The target is a cysteine-rich CPCC domain-containing protein from Alphaproteobacteria.

Target sequence: MEDPRQFNIENGQGLLLCPSCGFPGYSDKPAYDERGGIVGTTICSCCLWEPGFDDDQLASVNAGDTILQSLKNYRAKLGTLQLGQGGRDRRPKDFNVERQLSVLFAIAPHVR

Starting nanobody, numbered sequentially along the chain: QVQLVESGGGLVQTGDSLRLSCAASGRTSSIIIMGWFRQAPGKERELVAAIKEVFGRTYYADFAKGRFTISRDNAKNMLYLRMSSLKPEDTAVYYCAAHVSLESSLDPNYYDYWGQGTQVTVSS

Backbone model:
Amino acid sequence: MEDPRQFNIENGQGLLLCPSCGFPGYSDKPAYDERGGIVGTTICSCCLWEPGFDDDQLASVNAGDTILQSLKNYRAKLGTLQLGQGGRDRRPKDFNVERQLSVLFAIAPHVR
Amino acid sequence: QVQLVESGGGLVQTGDSLRLSCAASGRTSSIIIMGWFRQAPGKERELVAAIKEVFGRTYYADFAKGRFTISRDNAKNMLYLRMSSLKPEDTAVYYCAAHVSLESSLDPNYYDYWGQGTQVTVSS
Repeated sequence: MEDPRQFNIENGQGLLLCPSCGFPGYSDKPAYDERGGIVGTTICSCCLWEPGFDDDQLASVNAGDTILQSLKNYRAKLGTLQLGQGGRDRRPKDFNVERQLSVLFAIAPHVR
Repeated sequence: QVQLVESGGGLVQTGDSLRLSCAASGRTSSIIIMGWFRQAPGKERELVAAIKEVFGRTYYADFAKGRFTISRDNAKNMLYLRMSSLKPEDTAVYYCAAHVSLESSLDPNYYDYWGQGTQVTVSS
């Protein structure tokens, strides 16, 4: 059984990393508890991943998906995302998804 | 800067189906999430369903799962809610709403734009 708290991932500076894209500081507080993602905690400004929303896909679409499987499916679509489309001033000015993922997977290989 | 107009409400009987529509206009490219909320007399406004612009991901309140379907037609800037197996407790004013901030997708206080609402009444 998957422990959702494993998706609260900090870098060496204490910043929470987006489990989808690795963006540092995507949340100012842990977004996963023992029940799963806590909807209302954050939306990642880099990739728009939302804990509890994007990993709460139910029977009609993604029945039985774990949080990890939801993350993998979401991450596979990041290349089609035109970052900044939904928020002209919200997209981070300084991001590099390739480097973010490299750091993310080094710290938390379990989210690869 | 975003205008929302709901339609499709009405009086129906228990077990009926109904489709609500919401026409969005204005600066619709700024919308991250659209949602349907409902409010019965004397109750707080509650989320029914939400759909993200990104990848069309959907979220449903527990009472809506398996009965209601949210969908969006991006070409027409339309949001839909197909409601089936309607019950008297579904009686409410249904609101279309749009969310442009990076805050909670479930909290009505973070939805920036609202329609005027459409009444759905389900008789027993």

All structures and binding outcomes here are computational predictions, not laboratory measurements.

## Mutant 1: Ser29Asp + Tyr59His

The binder's Ser29, in CDR1, grazes target Gln85 and Gly86, while Tyr59, in CDR2, rests against target Val39, Phe53 and Asp56. How would Ser29Asp + Tyr59His change engagement with the target?

Result: Predicted engagement is about the same, so the starting design remains the running best. Asp29 stays peripheral. His59 loses Val39 but adds a hydrogen bond to Asp56, perhaps an even trade.

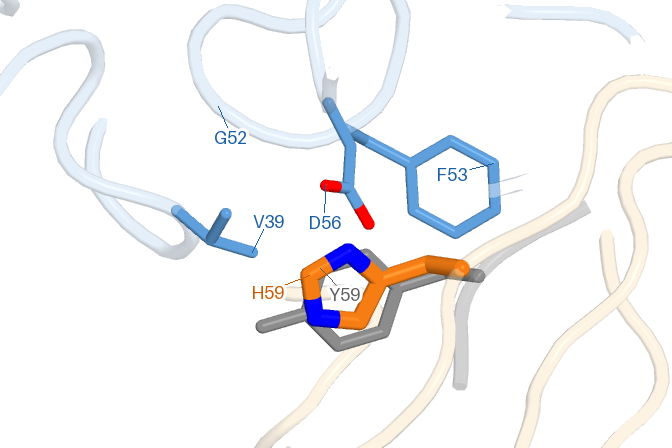
Tyr59His beside target Val39, Phe53 and Asp56, with the old side chain gray, the new one orange and target residues blue. Dashes in these pictures mark polar contacts in a single prediction; some don't hold up in repeat predictions, and the text doesn't count them.

## Mutant 2: Glu53Val

The binder's Glu53 sits in CDR2 and makes no lasting contact with the target. Is Glu53Val likely to gain or lose affinity?

Result: It is predicted to gain affinity and becomes the running best. Val53 makes no lasting contact either, and binder Ser105 loses its backbone hydrogen bond to target Glu50, so the contacts do not explain the gain. Shedding a negative charge near an acidic part of the target may help.

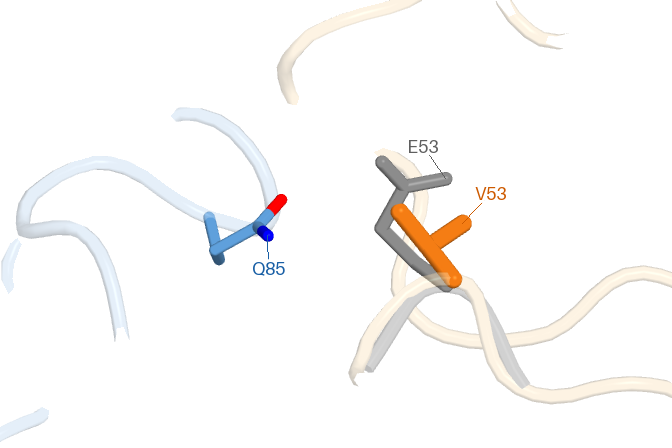
Glu53Val with target Gln85.

## Mutant 3: Lys52Ile + Val100Ile

Lys52, in CDR2, forms salt bridges with target Glu50 and Asp54, lies against Phe53 and hydrogen-bonds to the Leu48 backbone. In CDR3, the backbone of Val100 bonds to target Arg90. Is Lys52Ile + Val100Ile expected to increase affinity?

Result: No; a large decrease is expected, and the mutant cannot be placed reliably on the target. Isoleucine cannot replace lysine's charged contacts, which makes position 52 the likelier cause, although the two mutations are not separated.

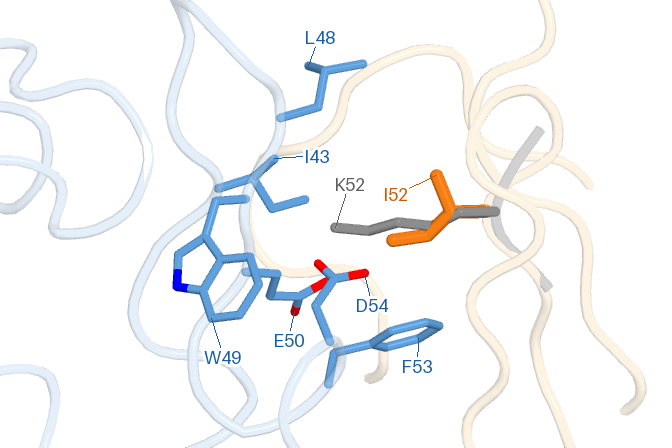
Lys52Ile, laid onto the earlier design's pose, near target Leu48, Glu50, Phe53 and Asp54.

## Mutant 4: Phe55Ser + Leu102Val

Phe55, in CDR2, nestles against target Tyr74, Lys77 and Leu81, around the end of a helix. Leu102, in CDR3, meets target Ile43, Ser45 and Arg90. Would Phe55Ser + Leu102Val bind any differently from the running best?

Result: Yes, more weakly, according to the prediction. Ser55 keeps only Tyr74, whereas Val102 keeps its partners and adds Gly86. Binder Ile32 also reaches target Leu48. The loss of phenylalanine's broad hydrophobic surface probably outweighs these additions.

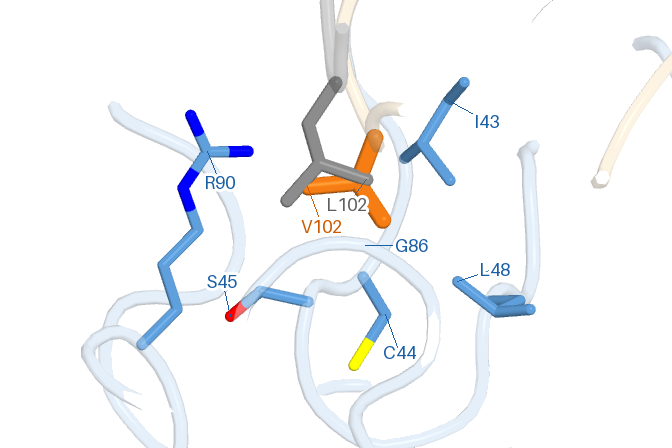
Leu102Val among target Ile43, Ser45, Gly86 and Arg90.

## Mutant 5: Ser29Asn + Ala50Leu

In the running best, Ser29 shares a backbone-to-backbone hydrogen bond with target Gly86, and Ala50, in CDR2, touches target Phe53. Should Ser29Asn + Ala50Leu go into an affinity-maturation round?

Result: No; it seems to undermine predicted binding. Asn29 only brushes Gly86. Leu50 still meets Phe53, but the binder's framework residue Lys65 loses its salt bridge to target Asp56 and its contact with Leu58. The lost hydrogen bond could be responsible, as could the extra bulk beside Phe53.

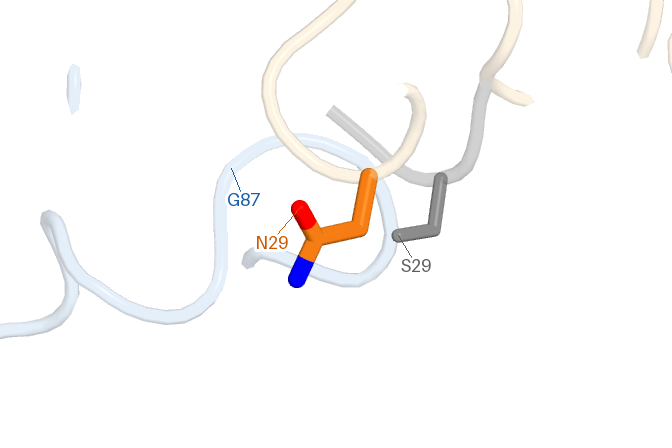
Ser29Asn with target Gly87.

## Mutant 6: Ser29Glu + Phe55Asp

Here acidic residues replace binder Ser29, which bonds to target Gly86, and Phe55, which covers target Tyr74, Lys77 and Leu81. How would the pair change engagement?

Result: It weakens modelled engagement. Glu29 has no stable partner and Asp55 only skims Tyr74. Binder Lys52 loses its salt bridge to target Glu50, though Ile32 picks up target Leu48. As with serine at 55, a small polar group seems a poor substitute for the ring, even with the positive Lys77 nearby.

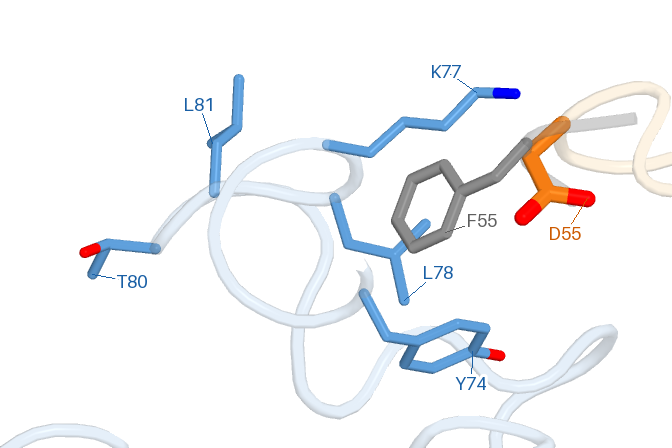
Phe55Asp facing target Tyr74, Lys77, Leu78 and Leu81.

## Mutant 7: Lys52Arg + Thr58Leu

Binder Lys52 bridges target Glu50 and Asp54, while Thr58, also in CDR2, lightly touches target Phe53. Is Lys52Arg + Thr58Leu likely to gain or lose affinity?

Result: It is predicted to lose affinity. Arg52 preserves the salt bridges and the bond to the target's Leu48 backbone, and Leu58 finds target Val61, so the contacts offer no clear explanation. Arginine's larger head may fit less comfortably, or leucine may suit the loop less well.

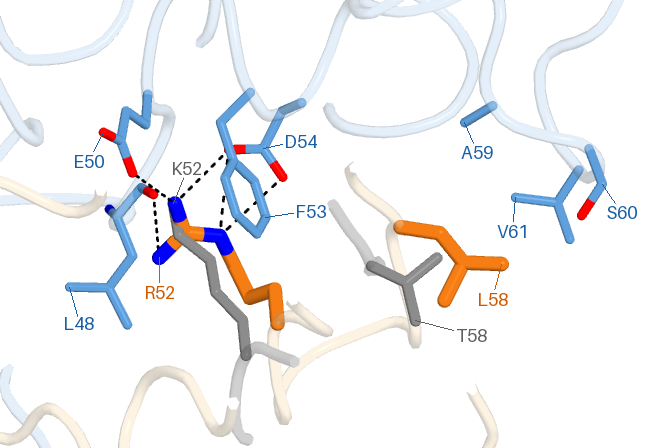
Lys52Arg + Thr58Leu with target Glu50, Phe53, Asp54 and Val61.

## Mutant 8: Phe55Ser + Arg57Glu

Binder Phe55 lies on the target's Tyr74 patch. Arg57, further along CDR2, leans on target Asp54 and hydrogen-bonds to its backbone and to Asn62. Is Phe55Ser + Arg57Glu expected to increase affinity?

Result: No; a decrease is expected. Ser55 holds no consistent contact. Glu57 gains a salt bridge to target Lys77 but sits near the negative Asp54, and binder Val100 and Leu102 both let go of target Arg90. Charge repulsion may add to the cost of removing the ring.

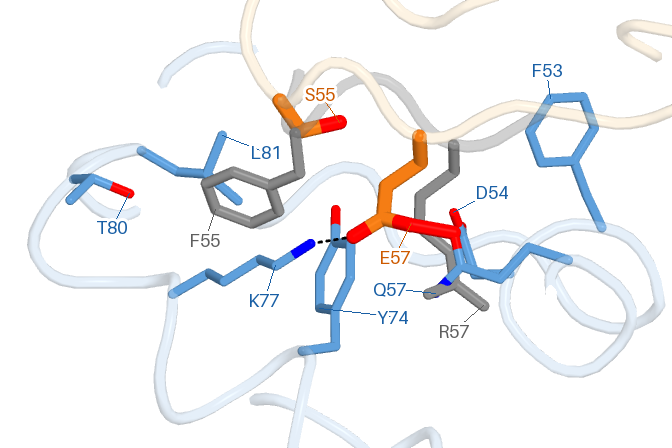
Phe55Ser + Arg57Glu with target Asp54, Tyr74, Lys77 and Leu81.

## Mutant 9: Lys52Asn + Val100Lys

This pair removes the charge from binder Lys52, the partner of target Glu50 and Asp54, and adds one at Val100, whose backbone bonds to target Arg90. Would it bind any differently from the running best?

Result: Yes, far more weakly in the prediction, with no dependable bound arrangement. Asparagine is probably too short and too neutral to serve both acids, and Lys100 might also repel Arg90.

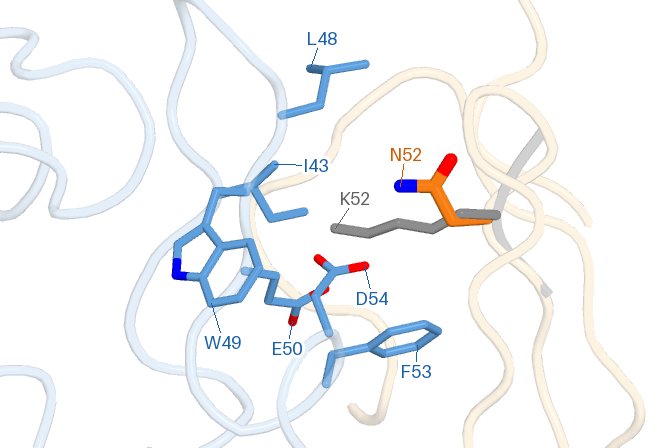
Lys52Asn, laid onto the earlier design's pose, near target Glu50, Phe53 and Asp54.

## Mutant 10: Lys52Arg + Leu102Ser

Binder Lys52 pairs with target Glu50 and Asp54, and Leu102 sits against target Ile43, Ser45 and Arg90. Should Lys52Arg + Leu102Ser go forward into affinity maturation?

Result: No; predicted binding falls sharply, and no trustworthy complex emerges. Both mutants carrying Arg52 fare poorly, hinting that positive charge alone is not enough there. Their accompanying mutations differ, so the steeper drop cannot be pinned on Ser102 alone.

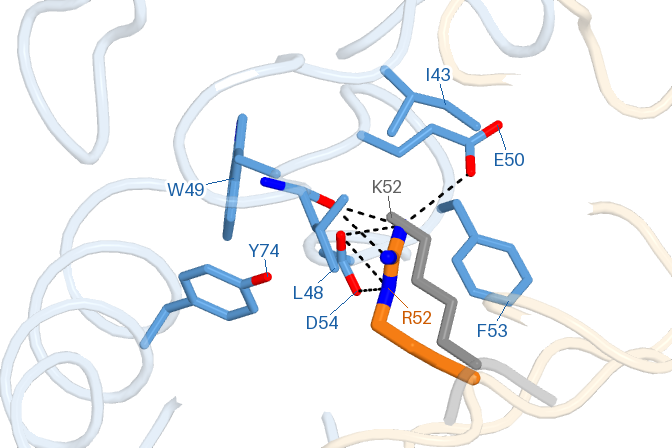
Lys52Arg with target Leu48, Glu50, Phe53 and Asp54.

## Mutant 11: Tyr59Asp + Ser101Arg

Binder Tyr59 contacts target Val39, Phe53 and Asp56, while Ser101, in CDR3, just reaches target Arg90. How would Tyr59Asp + Ser101Arg change engagement?

Result: It greatly weakens predicted engagement, leaving the binder's placement uncertain. Each mutation could bring like charges together, Asp59 near target Asp56 and Arg101 near target Arg90. Position 59 also loses the ring that both tyrosine and histidine offer to Phe53.

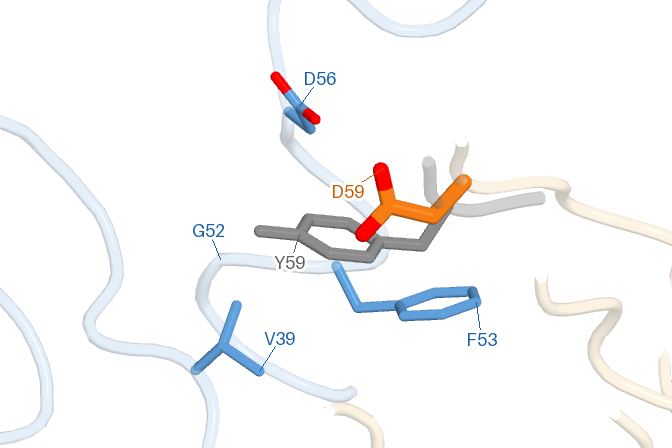
Tyr59Asp with target Val39, Phe53 and Asp56.

## Mutant 12: Ile33Thr + Asp112Gln

Ile33, in CDR1, grazes target Ile43 and Glu50. Asp112, in CDR3, has no regular partner on the target. Is Ile33Thr + Asp112Gln likely to gain or lose affinity?

Result: It is predicted to gain affinity, and both mutations join Glu53Val in the running best. Thr33 only brushes target Phe53, and Gln112 makes no lasting contact. However, binder Ser105 regains its backbone bond to target Glu50, and Leu106 now meets Phe53. A smaller residue at 33 may let CDR3 settle, though removing the charge at 112 could also contribute.

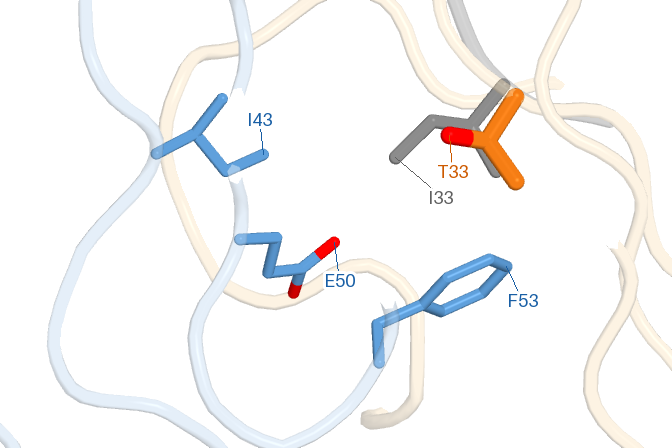
Ile33Thr with target Ile43, Glu50 and Phe53.

## Mutant 13: Thr33His + Ser105Arg

Binder Thr33 sits at the edge of target Phe53. Ser105, in CDR3, touches the same ring and hydrogen-bonds to target Glu50 through both backbone and side chain. Is Thr33His + Ser105Arg expected to increase affinity?

Result: No; a decrease is expected. The binder shifts, leaving Arg105 without a stable contact and His33 skimming target Ile43 and Glu50. Binder Leu106 loses target Val39 and Phe53, although Arg57 reaches target Val61. Arginine could in principle pair with Glu50, but there seems to be too little room for these larger residues.

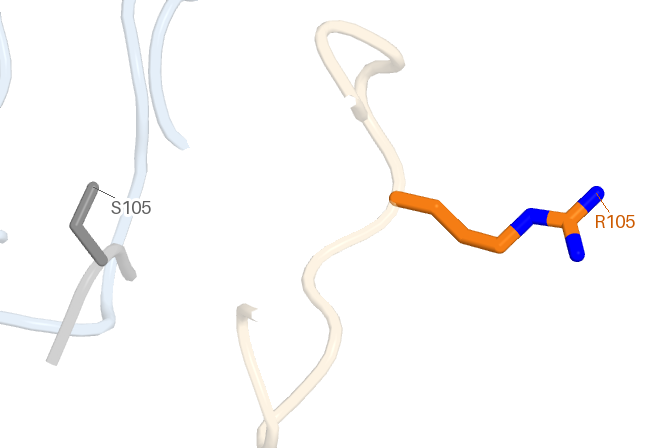
Ser105Arg, with the old binder laid onto the new pose and no target residue close enough to draw.

## Mutant 14: Arg57Asn + Tyr59His

In the running best, Arg57 hydrogen-bonds to the backbone of target Asp54, and Tyr59 rests on target Phe53 and Asp56. Would Arg57Asn + Tyr59His bind any differently?

Result: Yes, it is predicted to bind more strongly, and both mutations enter the running best. Asn57 hydrogen-bonds to Asp54 and lies against target Gln57, which also gains a bond to the backbone of binder Thr58. His59 keeps Phe53. The new polar network around Asn57 is a plausible cause, since His59 was part of a neutral pair earlier, but neither mutation is tested alone.

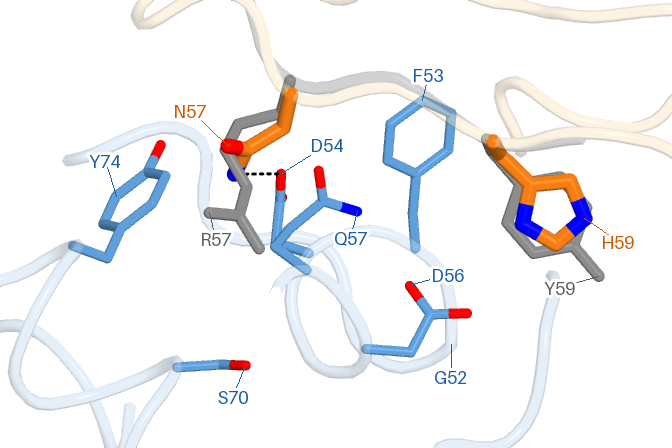
Arg57Asn + Tyr59His with target Phe53, Asp54, Asp56 and Gln57.

## Mutant 15: Leu102Gly

Glycine removes the side chain that binder Leu102 presses against target Ile43, Ser45 and Arg90. Should Leu102Gly go into an affinity-maturation round?

Result: It is optional; predicted binding seems unaffected, and the running best keeps leucine. Gly102 scarcely reaches Ile43, but the binder repositions so that its His99 meets target Ile43 and its Glu103 meets target Thr41 and Thr42. These neighbors apparently compensate, so a side chain with several contacts can still be dispensable.

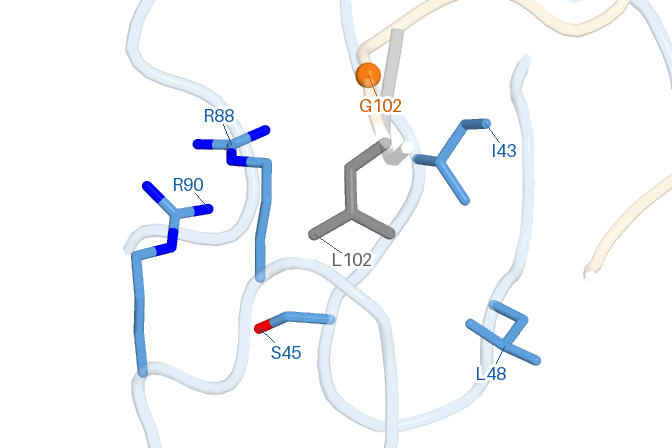
Leu102Gly with target Ile43, Ser45 and Arg90.

## Mutant 16: Thr33Phe

Binder Thr33 now sits against target Phe53. How would a large aromatic side chain in its place change engagement?

Result: It weakens computed engagement. Phe33 touches both target Ile43 and Phe53, and binder Lys52 gains a bond to the target's Leu48 backbone. Yet target Glu50 loses its salt bridge and packing with Lys52, along with its bond to the backbone of binder Ser105. The ring seems to gain its contacts by crowding a more valuable polar network.

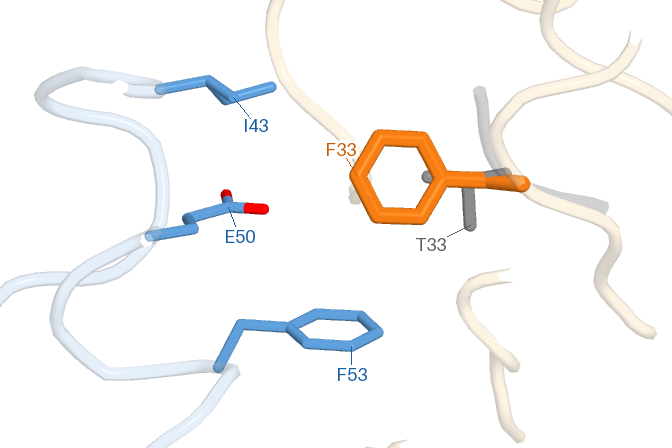
Thr33Phe with target Ile43, Glu50 and Phe53.

## Mutant 17: Ser30His + Ser105Leu

Ser30, in CDR1, lightly touches target Gly86 and Gly87, while binder Ser105 hydrogen-bonds to target Glu50 and contacts Phe53. Is Ser30His + Ser105Leu likely to gain or lose affinity?

Result: It is predicted to lose a great deal of affinity. His30 finds no lasting partner. Leu105 lies against Glu50 and Phe53 without serine's hydrogen bonds, while binder Lys52 adds contacts to target Leu48 and Asp54. Covering a charged carboxylate with a nonpolar side chain is the likely problem, though His30 may contribute.

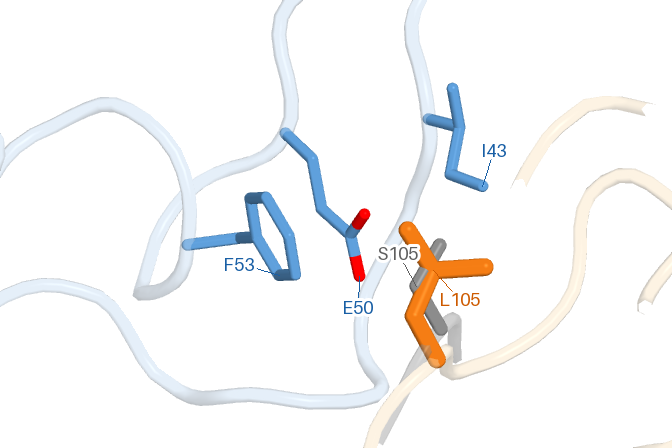
Ser105Leu with target Ile43, Glu50 and Phe53.

## What this target wants

The best design overall carries Ile33Thr + Glu53Val + Arg57Asn + Tyr59His + Asp112Gln. It is predicted to bind far better than the starting nanobody, with moderate confidence in the modelled interface.

Final sequence: QVQLVESGGGLVQTGDSLRLSCAASGRTSSIITMGWFRQAPGKERELVAAIKVVFGNTHYADFAKGRFTISRDNAKNMLYLRMSSLKPEDTAVYYCAAHVSLESSLDPNYYQYWGQGTQVTVSS

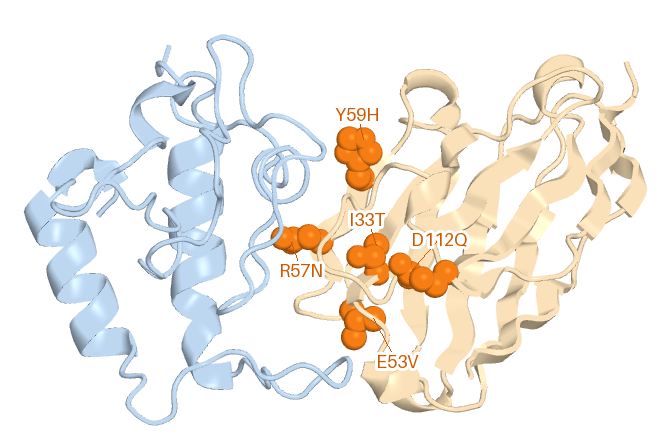
The whole final complex, with the target pale blue, the binder pale orange and side chains that differ from the start as orange spheres.

The predictions favor a binder built around the target loop carrying Glu50, Phe53 and Asp54. Lysine at binder position 52 bridges the two acids, and serine at 105 supplies hydrogen bonds to Glu50. Every mutant that replaces either fares worse, although each also carries a second mutation. A compact residue such as threonine at 33 appears to leave room for this network, while binder Ala50, His59 and Leu106 help surround target Phe53.

Beside that core, the predictions favor a hydrophobic ring at binder position 55, against target Tyr74, Lys77, Leu78 and Leu81. They also favor asparagine at 57, facing target Asp54 and Gln57, together with histidine at 59. Neutral residues in place of the binder's acids at 53 and 112 accompany gains without any lasting contact, though only the change at 53 is isolated. Position 102 looks more forgiving, since it tolerates glycine.

The predictions argue against adding bulk at binder positions 33 and 105, and possibly 50, against small polar residues at 55, and against acids at 57 or 59, close to the target's own. Even the conservative swap of Lys52 for arginine appears best avoided.